# Reshaping a nanobody against a Streptomyces NTF2 family protein

The surface this nanobody covers combines a stretch of helix near the target's N-terminus with a neighbouring strand, and mixes charged side chains with hydrophobic ones. The target is a nuclear transport factor 2 family protein from Streptomyces, possibly a single domain of it. Nothing here is measured: all structures and binding effects are computational predictions.

Target sequence: MTVEDFSEVTLRRQRVANDAMYAGDPEPFMAMWSRSEDVSLFGAFGPCKTGWPALSEVFRWVGGRFSNGAMRTEFEVVHAGTELAYTVGYERGELSVDGGPVGPVAIRVTQMYRAEEGQWRLIHRHGDFAPVDESPGR

Starting nanobody: QVQLVESGGGLVQVGGSLRLSCVVSGSVSSIKVMGWYRQAPGKRREMVADILGGGDTGYAGSVKGRFTISRDNAKKTSYLQMNNVKPEDTGVYYCRLISSGGYWGQGTQVTVSS

This is the structural model for those sequences.
């Protein structure tokens, strides 16, 4: 079975899903996930969970908190092998959380995908808010 | 041995237009994402626009509606059309190719004069 092209199909679907999530609708994002027991989340808003039932509860909760999102994915790495793919980058823009004022948000995001039934399905997301960069700057 | 060469930078008046080009040369197995970034003096490099392999585009909020990214896959070229430019658009503009890692061009200066 031939898997869909990662950068032409999957990443486009990911952007549609992210737009919906940051507008308060998690369902397109959730539809991208594998339903297997080996999925995992280290969530930027706190939850660290494994297994689809737990992940789905988190996504409905966190998605319900979002509104008025103008968010965009900025890629640093895009890699697709035959069975695994991953992206590293940022989800960055402006967002309202829990009905609060719209404000700037930058989440560092790593996502891993597995080829399943001709699609790239999400199996892992790690998101966090970066600490202040203490490295020697220029 | 992948090289990215930007062109089209220069001086432009506020409210004017400028078109940047980026040509990718060398052996690249797959071009997944092409992007344009900019850096003003003393500031971090920021993403301006990108375009996926299938043509889907994304823009920074500060340029949305004014800038348009496009690509010609046959020519391995990305374009950034900058319209209605503002003083804050001044900076060095870098082309980036994201395949499995990232490649950067050397940059082209855009200066918006009042």
């Amino acid at each position: 079975m031939t898997v869909e092209d990662f950068s032409e199909v999957t990443l486009r679907r990911q952007r549609v899903a992210n737009d919906a999530m940051y507008a308060g609708d998690p369902e397109p994002f959730m539809a991208m996930w594998s339903r297997s027991e080996d999925v995992s989340l280290f969530g930027a808003f706190g939850p660290c969970k494994t297994g689809w039932p737990a992940l789905s509860e988190v996504f409905r909760w966190v998605g319900g908190r979002f509104s008025n999102g103008a968010m965009r994915t900025e890629f640093e790495v895009v890699h697709a092998g035959t069975e695994l793919a991953y992206t590293v980058g940022y989800e960055r823009g402006e967002l309202s959380v829990d009905g609060g004022p719209v404000g700037p948000v930058a989440i560092r995001v790593t996502q891993m995908y597995r080829a399943e039934e001709g699609q790239w399905r999400l199996i892992h997301r790690h998101g966090d808010f970066a600490p202040v960069d203490e490295s020697p700057g220029r | 041995q992948v090289q990215l060469v930007e062109s089209g930078g220069g001086l432009v008046q506020v409210g004017g237009s400028l078109r940047l080009s980026c040509v990718v040369s060398g052996s690249v197995s797959s071009i997944k994402v092409m992007g344009w970034y900019r850096q003003a003096p003393g500031k971090r490099r920021e993403m301006v626009a990108d375009i996926l392999g299938g043509g889907d585009t994304g823009y920074a909020g500060s340029v949305k509606g004014r800038f348009t990214i496009s690509r010609d896959n046959a020519k391995k070229t990305s374009y950034l059309q900058m319209n209605n430019v503002k003083p804050e658009d001044t900076g060095v503009y870098y082309c980036r190719l994201i395949s499995s890692g990232g490649y950067w061009g050397q940059g082209t200066q855009v200066t918006v004069s009042s």

Residues are numbered sequentially along each chain, not by an antibody scheme. Each trial makes one change to the parent sequence, meaning the best design so far, and is compared with it.

1. What happens when the nanobody's Asp50 changes to Tyr? This CDR2 aspartate forms a salt bridge with the target's Arg15. The predicted effect is strongly negative, and no reliable binding pose emerges. Losing the negative charge may be responsible, though without a pose that is only an inference.

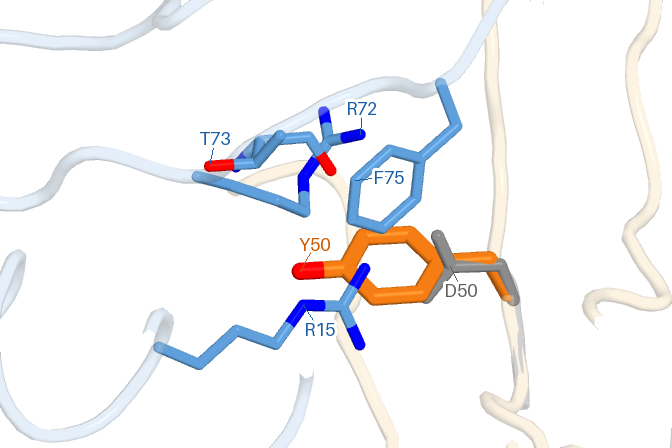
Asp50 to Tyr, overlaid on the parent's pose near Arg15 and Phe75, with the old side chain gray, the new one orange and target residues blue. Each close-up shows one of several predicted models, with close polar atoms joined by dashes; a bond that most other predictions lack is treated as absent in the text.

2. How does changing Leu52 to Arg play out? The leucine, also in CDR2, rests against the target's Leu11 and Arg15. The variant is predicted to bind far more weakly and cannot be placed with confidence. A positive charge probably sits badly beside the helix's own arginines.

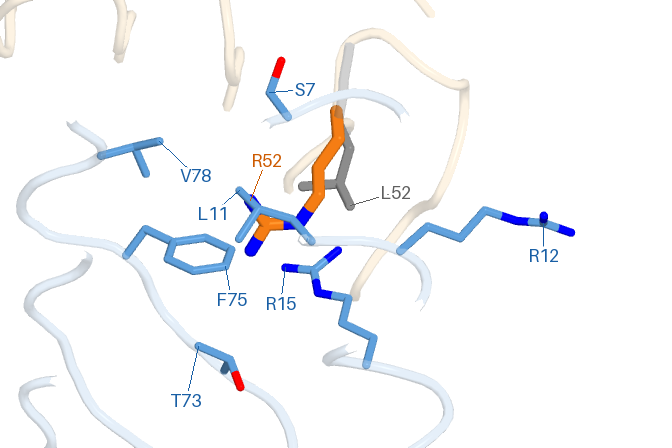
Leu52 to Arg, overlaid on the parent's pose near the target's Leu11, Arg12 and Arg15.

3. What about Asp50 to Thr? The parent's salt bridge to the target's Arg15 is again in play. The predicted effect is large and negative, with no dependable pose. Threonine is close to aspartate in size, which suggests that tyrosine's bulk is not the whole problem.

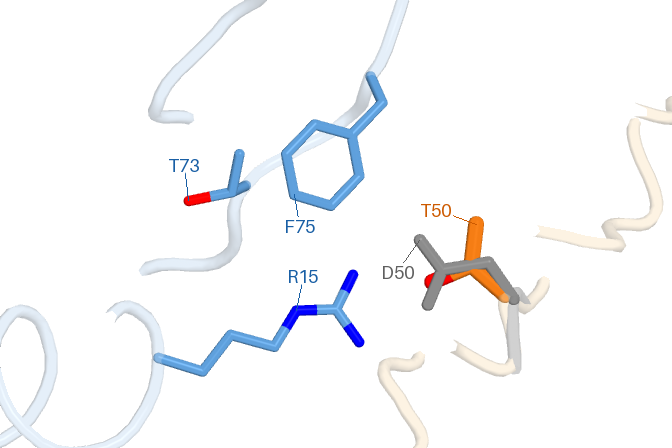
Asp50 to Thr, overlaid on the parent's pose beside the target's Arg15, Thr73 and Phe75.

4. What does changing Gly58 to Leu do? This CDR2 glycine only grazes the target's Arg15 and Arg72. Predicted binding is much weaker, and the pose becomes uncertain. There may be no room for leucine, or the backbone may need glycine's flexibility.

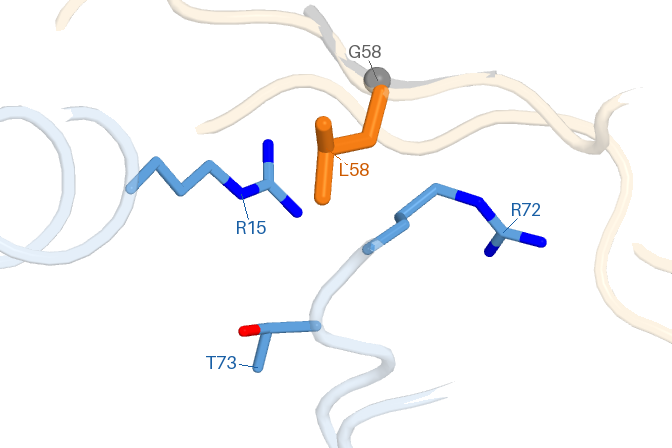
Gly58 to Leu, overlaid on the parent's pose beside the target's Arg15, Arg72 and Thr73.

5. In CDR3, what follows from Arg96 to Phe? The arginine makes a salt bridge with the target's Glu76 and a hydrogen bond to its backbone. The predicted effect is sharply negative, leaving no trustworthy complex. A phenyl ring can supply neither interaction, which likely explains the loss.

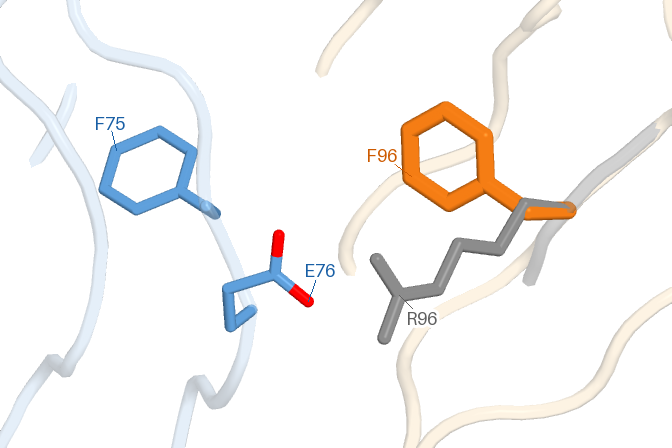
Arg96 to Phe, overlaid on the parent's pose beside the target's Phe75 and Glu76.

6. How does the nanobody respond to Asp50 to Ser? The parent still pairs this aspartate with the target's Arg15. The variant is predicted to bind far more weakly, again without a settled pose. A hydroxyl seems a poor substitute for the carboxylate, and the parent sequence remains the starting design.

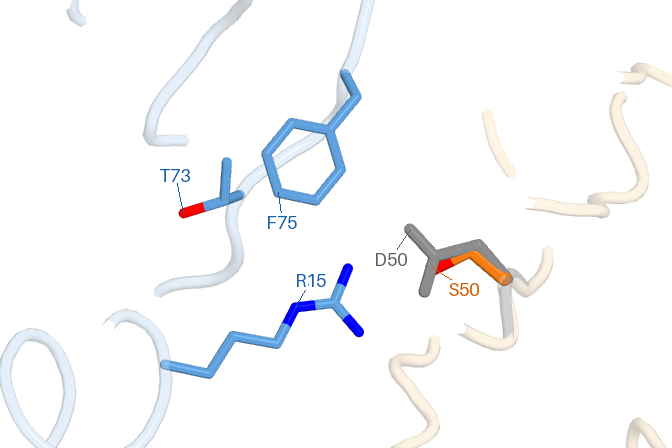
Asp50 to Ser, overlaid on the parent's pose beside the target's Arg15, Thr73 and Phe75.

7. What comes of changing Thr57 to Tyr? This CDR2 threonine makes only glancing contact with the target's Arg15. The predicted effect is positive, and Tyr57 joins the parent sequence. The tyrosine lies against the target's Leu11, Arg15 and Phe75 and hydrogen-bonds to Leu11's backbone, while its own backbone bonds to Arg15. The loop's other contacts shift too: Leu52 leaves Leu11 and Arg15, the backbones of Gly53 and Gly54 bond to the target's Glu8, and that of Gly55 bonds to Arg12. The ring probably fills the space between helix and strand, seating the loop against the helix.

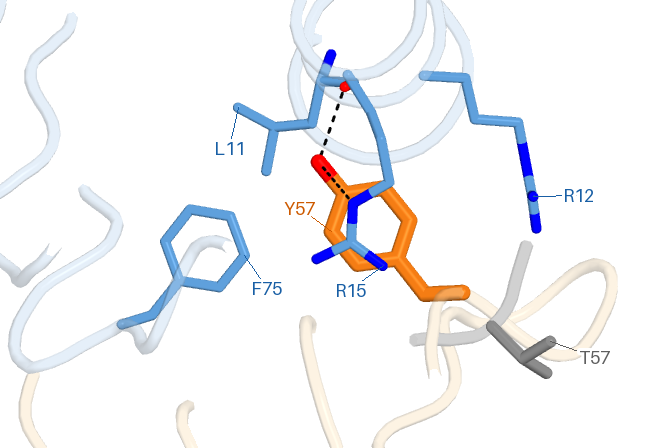
Thr57 to Tyr, with the target's Leu11, Arg12, Arg15 and Phe75.

8. What if Gly53 changes to Leu? The glycine's backbone now hydrogen-bonds to the target's Glu8. The variant is predicted to bind more weakly and is set aside. Leucine merely leans on Glu8, and the backbone bonds from Gly54 and Gly55 also disappear. Leu52 returns to the target's Leu11 and Arg15, and the nanobody's Lys32 gains a bond to the backbone of the target's Val78, but these apparently cannot make up for the loop's lost bonds.

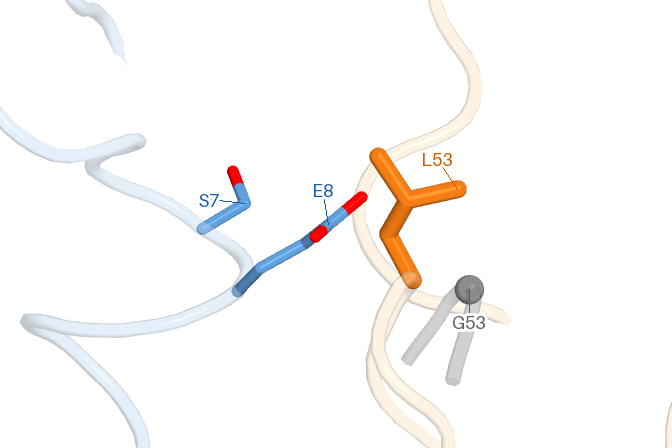
Gly53 to Leu, with the target's Ser7 and Glu8.

9. Where does Asp50 to Ala lead? In the current parent, the aspartate has no salt bridge and just brushes the target's Thr73 and Phe75. The predicted effect is strongly negative, with no credible pose. Such faint contacts do not explain this. Aspartate may matter for the loop's shape or the local charge balance, beyond any direct pairing with Arg15.

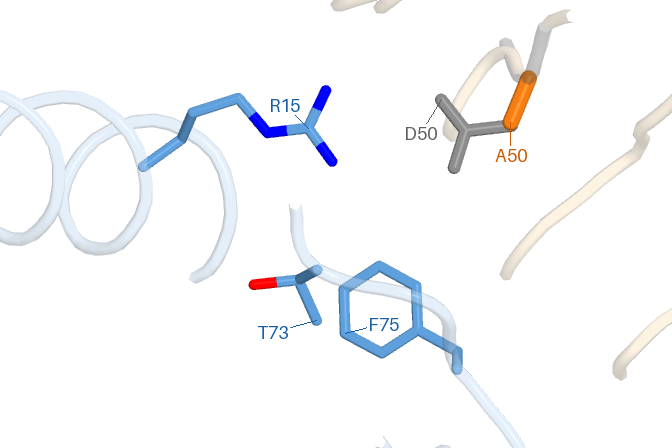
Asp50 to Ala, overlaid on the parent's pose beside the target's Arg15, Thr73 and Phe75.

10. What is the result of changing Asp56 to Pro? This CDR2 residue hydrogen-bonds to the target's Arg12 through its backbone. The variant is predicted to bind more tightly, so Pro56 is carried forward alongside Tyr57. The backbone bond survives, while Lys32 loses contact with the target's Ser7. No new contact accounts for the gain, but proline may stiffen the loop in a shape suited to the helix.

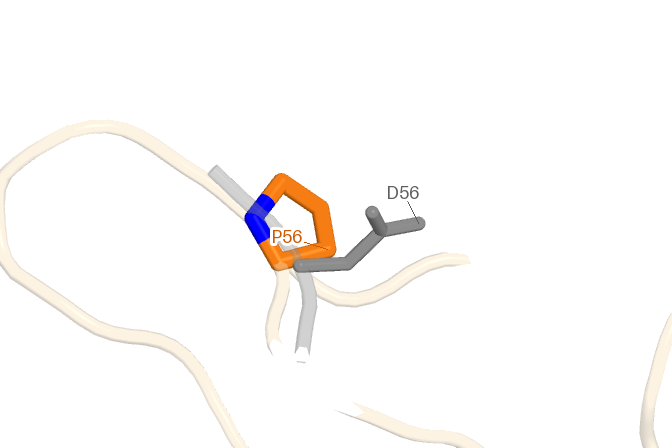
Asp56 to Pro, with no target residue near enough to be drawn.

11. What does Gly53 to Ser bring? The parent's glycine still bonds to the target's Glu8 through its backbone. The predicted effect is roughly neutral, and the parent keeps glycine. Serine preserves that bond and adds a side-chain hydrogen bond to Glu8, which may be worth little because water competes for the same groups.

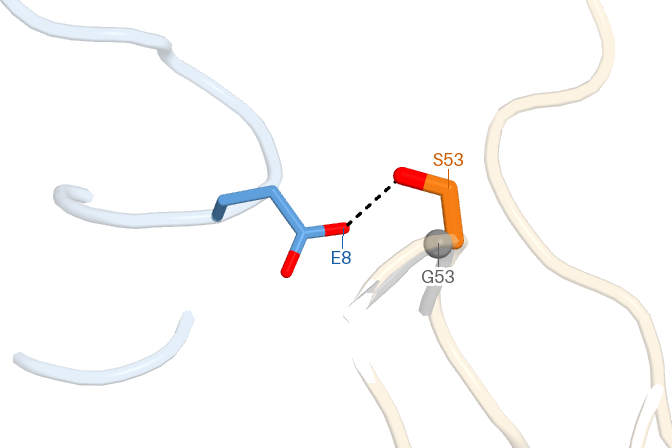
Gly53 to Ser, with the target's Glu8.

12. What happens on changing Tyr57 back to Thr, with Pro56 present? The tyrosine contacts the target's Leu11, Arg15 and Phe75. Predicted binding is far weaker. Threonine scarcely reaches Arg15, and Gly53 and Gly54 lose their bonds to Glu8. Asp50 regains its salt bridge and Leu52 its original contacts, suggesting that the loop slips back to its starting arrangement without the ring.

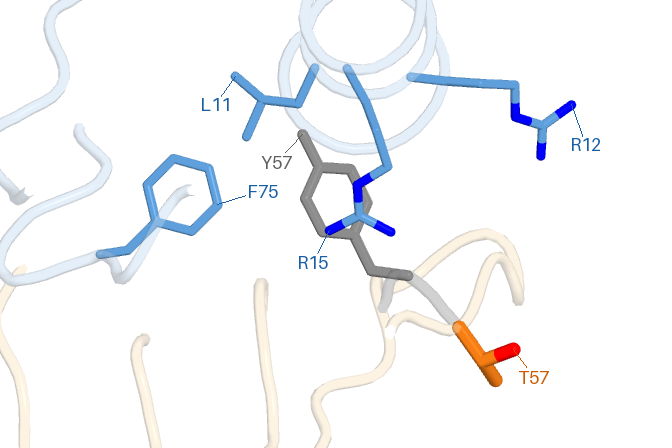
Tyr57 to Thr, with the target's Leu11, Arg12, Arg15 and Phe75.

13. And Tyr57 to Asn? The parent's tyrosine both bonds to the target's Leu11 backbone and covers the surface around Phe75. The predicted effect is large and negative. Asparagine hardly meets Arg15, and the loop's backbone bonds to Glu8 and Arg12 vanish, although the Asp50 salt bridge returns. Like threonine, it is presumably too short to span the site.

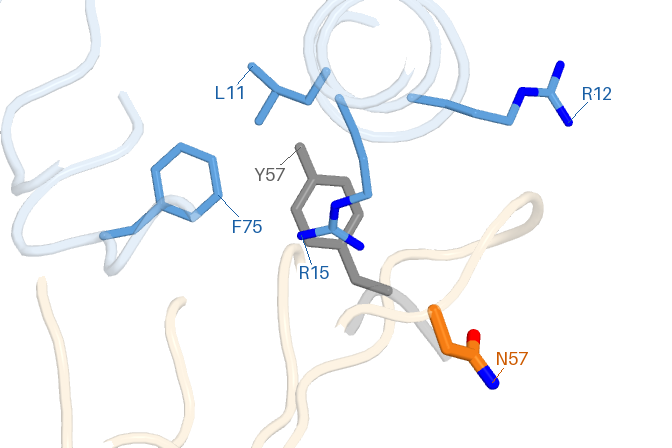
Tyr57 to Asn, with the target's Leu11, Arg12, Arg15 and Phe75.

14. How does Gly53 to Tyr compare? The glycine's contact is its backbone bond to the target's Glu8. Predicted binding is essentially unchanged, and glycine stays. Tyrosine keeps the bond and adds no contact, so bulk alone is unlikely to explain the leucine result. Outcomes here seem to follow whether the backbone bonds survive, although leucine was tried before Pro56 was present.

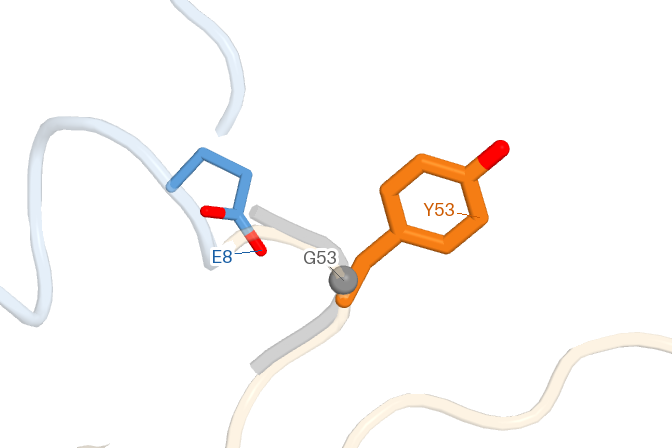
Gly53 to Tyr, with the target's Glu8.

15. What does CDR3 make of Ile98 to Arg? The isoleucine lies along the target's strand from Phe75 to Val78. The variant is predicted to bind much more weakly. Arginine hydrogen-bonds to Phe75's backbone but gives up that close fit. A branched hydrophobic side chain probably suits this partly greasy stretch better than a long, charged one.

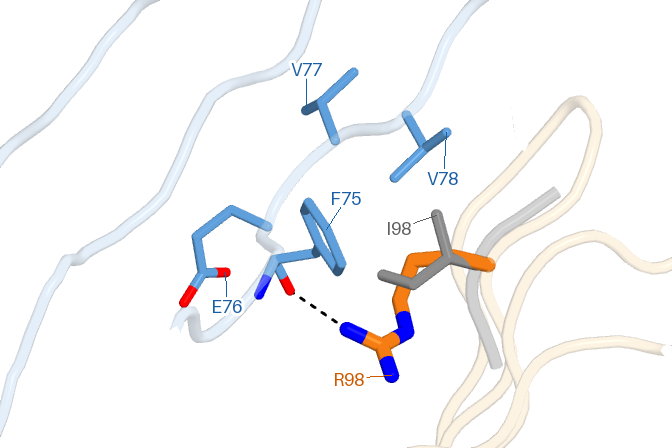
Ile98 to Arg, with the target's Phe75, Glu76, Val77 and Val78.

16. What follows when Arg96 changes to Ser? In this parent, the arginine pairs with the target's Glu76 and bonds to the backbone of Phe75. The predicted effect is strongly negative, and no convincing pose is found. Serine differs greatly from phenylalanine, but both lack arginine's charge and reach, which the position seems to need.

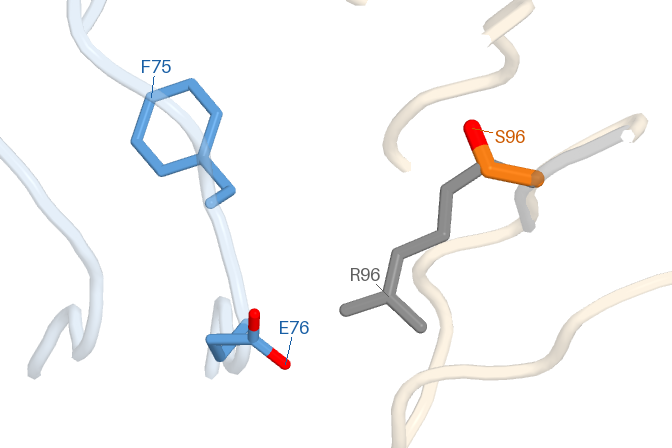
Arg96 to Ser, overlaid on the parent's pose beside the target's Phe75 and Glu76.

17. What does changing Ser100 to Asp do? This CDR3 serine shares a backbone-to-backbone hydrogen bond with the target's Val78. The variant is predicted to bind more tightly and becomes the parent sequence. Aspartate keeps that bond, and also rests against the target's His79 and hydrogen-bonds to it. The nanobody's Lys32 gains a bond to Val78's backbone. A carboxylate is a good partner for histidine and may help secure this end of the interface.

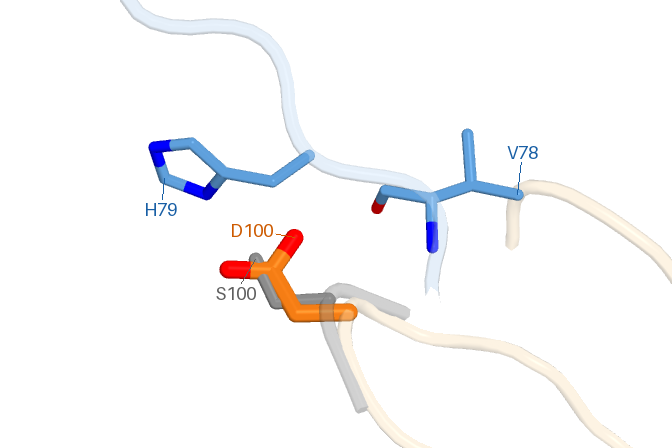
Ser100 to Asp, with the target's Val78 and His79.

The best design combines Thr57 to Tyr, Asp56 to Pro and Ser100 to Asp. It is predicted to bind far more tightly than the starting nanobody, with a confidently modelled interface.

Final nanobody: QVQLVESGGGLVQVGGSLRLSCVVSGSVSSIKVMGWYRQAPGKRREMVADILGGGPYGYAGSVKGRFTISRDNAKKTSYLQMNNVKPEDTGVYYCRLISDGGYWGQGTQVTVSS

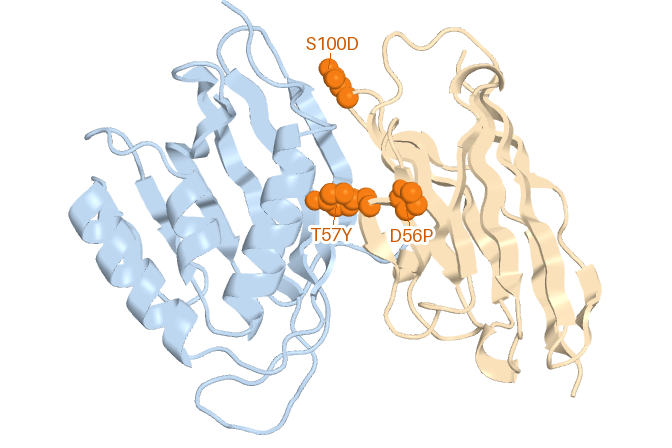
The whole final complex, with the target pale blue, the nanobody pale orange and the changed side chains as orange spheres.

So what does this target want? Along its helix, the predictions favor a CDR2 loop that offers its backbone to Glu8 and Arg12. That loop does best with proline at 56 and tyrosine at 57, whose ring reaches the target's Leu11, Arg15 and Phe75. Position 53 accepts glycine, serine or tyrosine. The predictions also favor keeping Leu52, Gly58 and Asp50, even though that aspartate makes little direct contact.

Along the strand, they favor arginine at 96 for the target's Glu76, hydrophobic isoleucine at 98 against Phe75 and Val78, and aspartate at 100 for His79. They argue against arginine at 52 or 98, leucine at 53 or 58, short polar side chains at 57, and removing the charge at 50 or 96.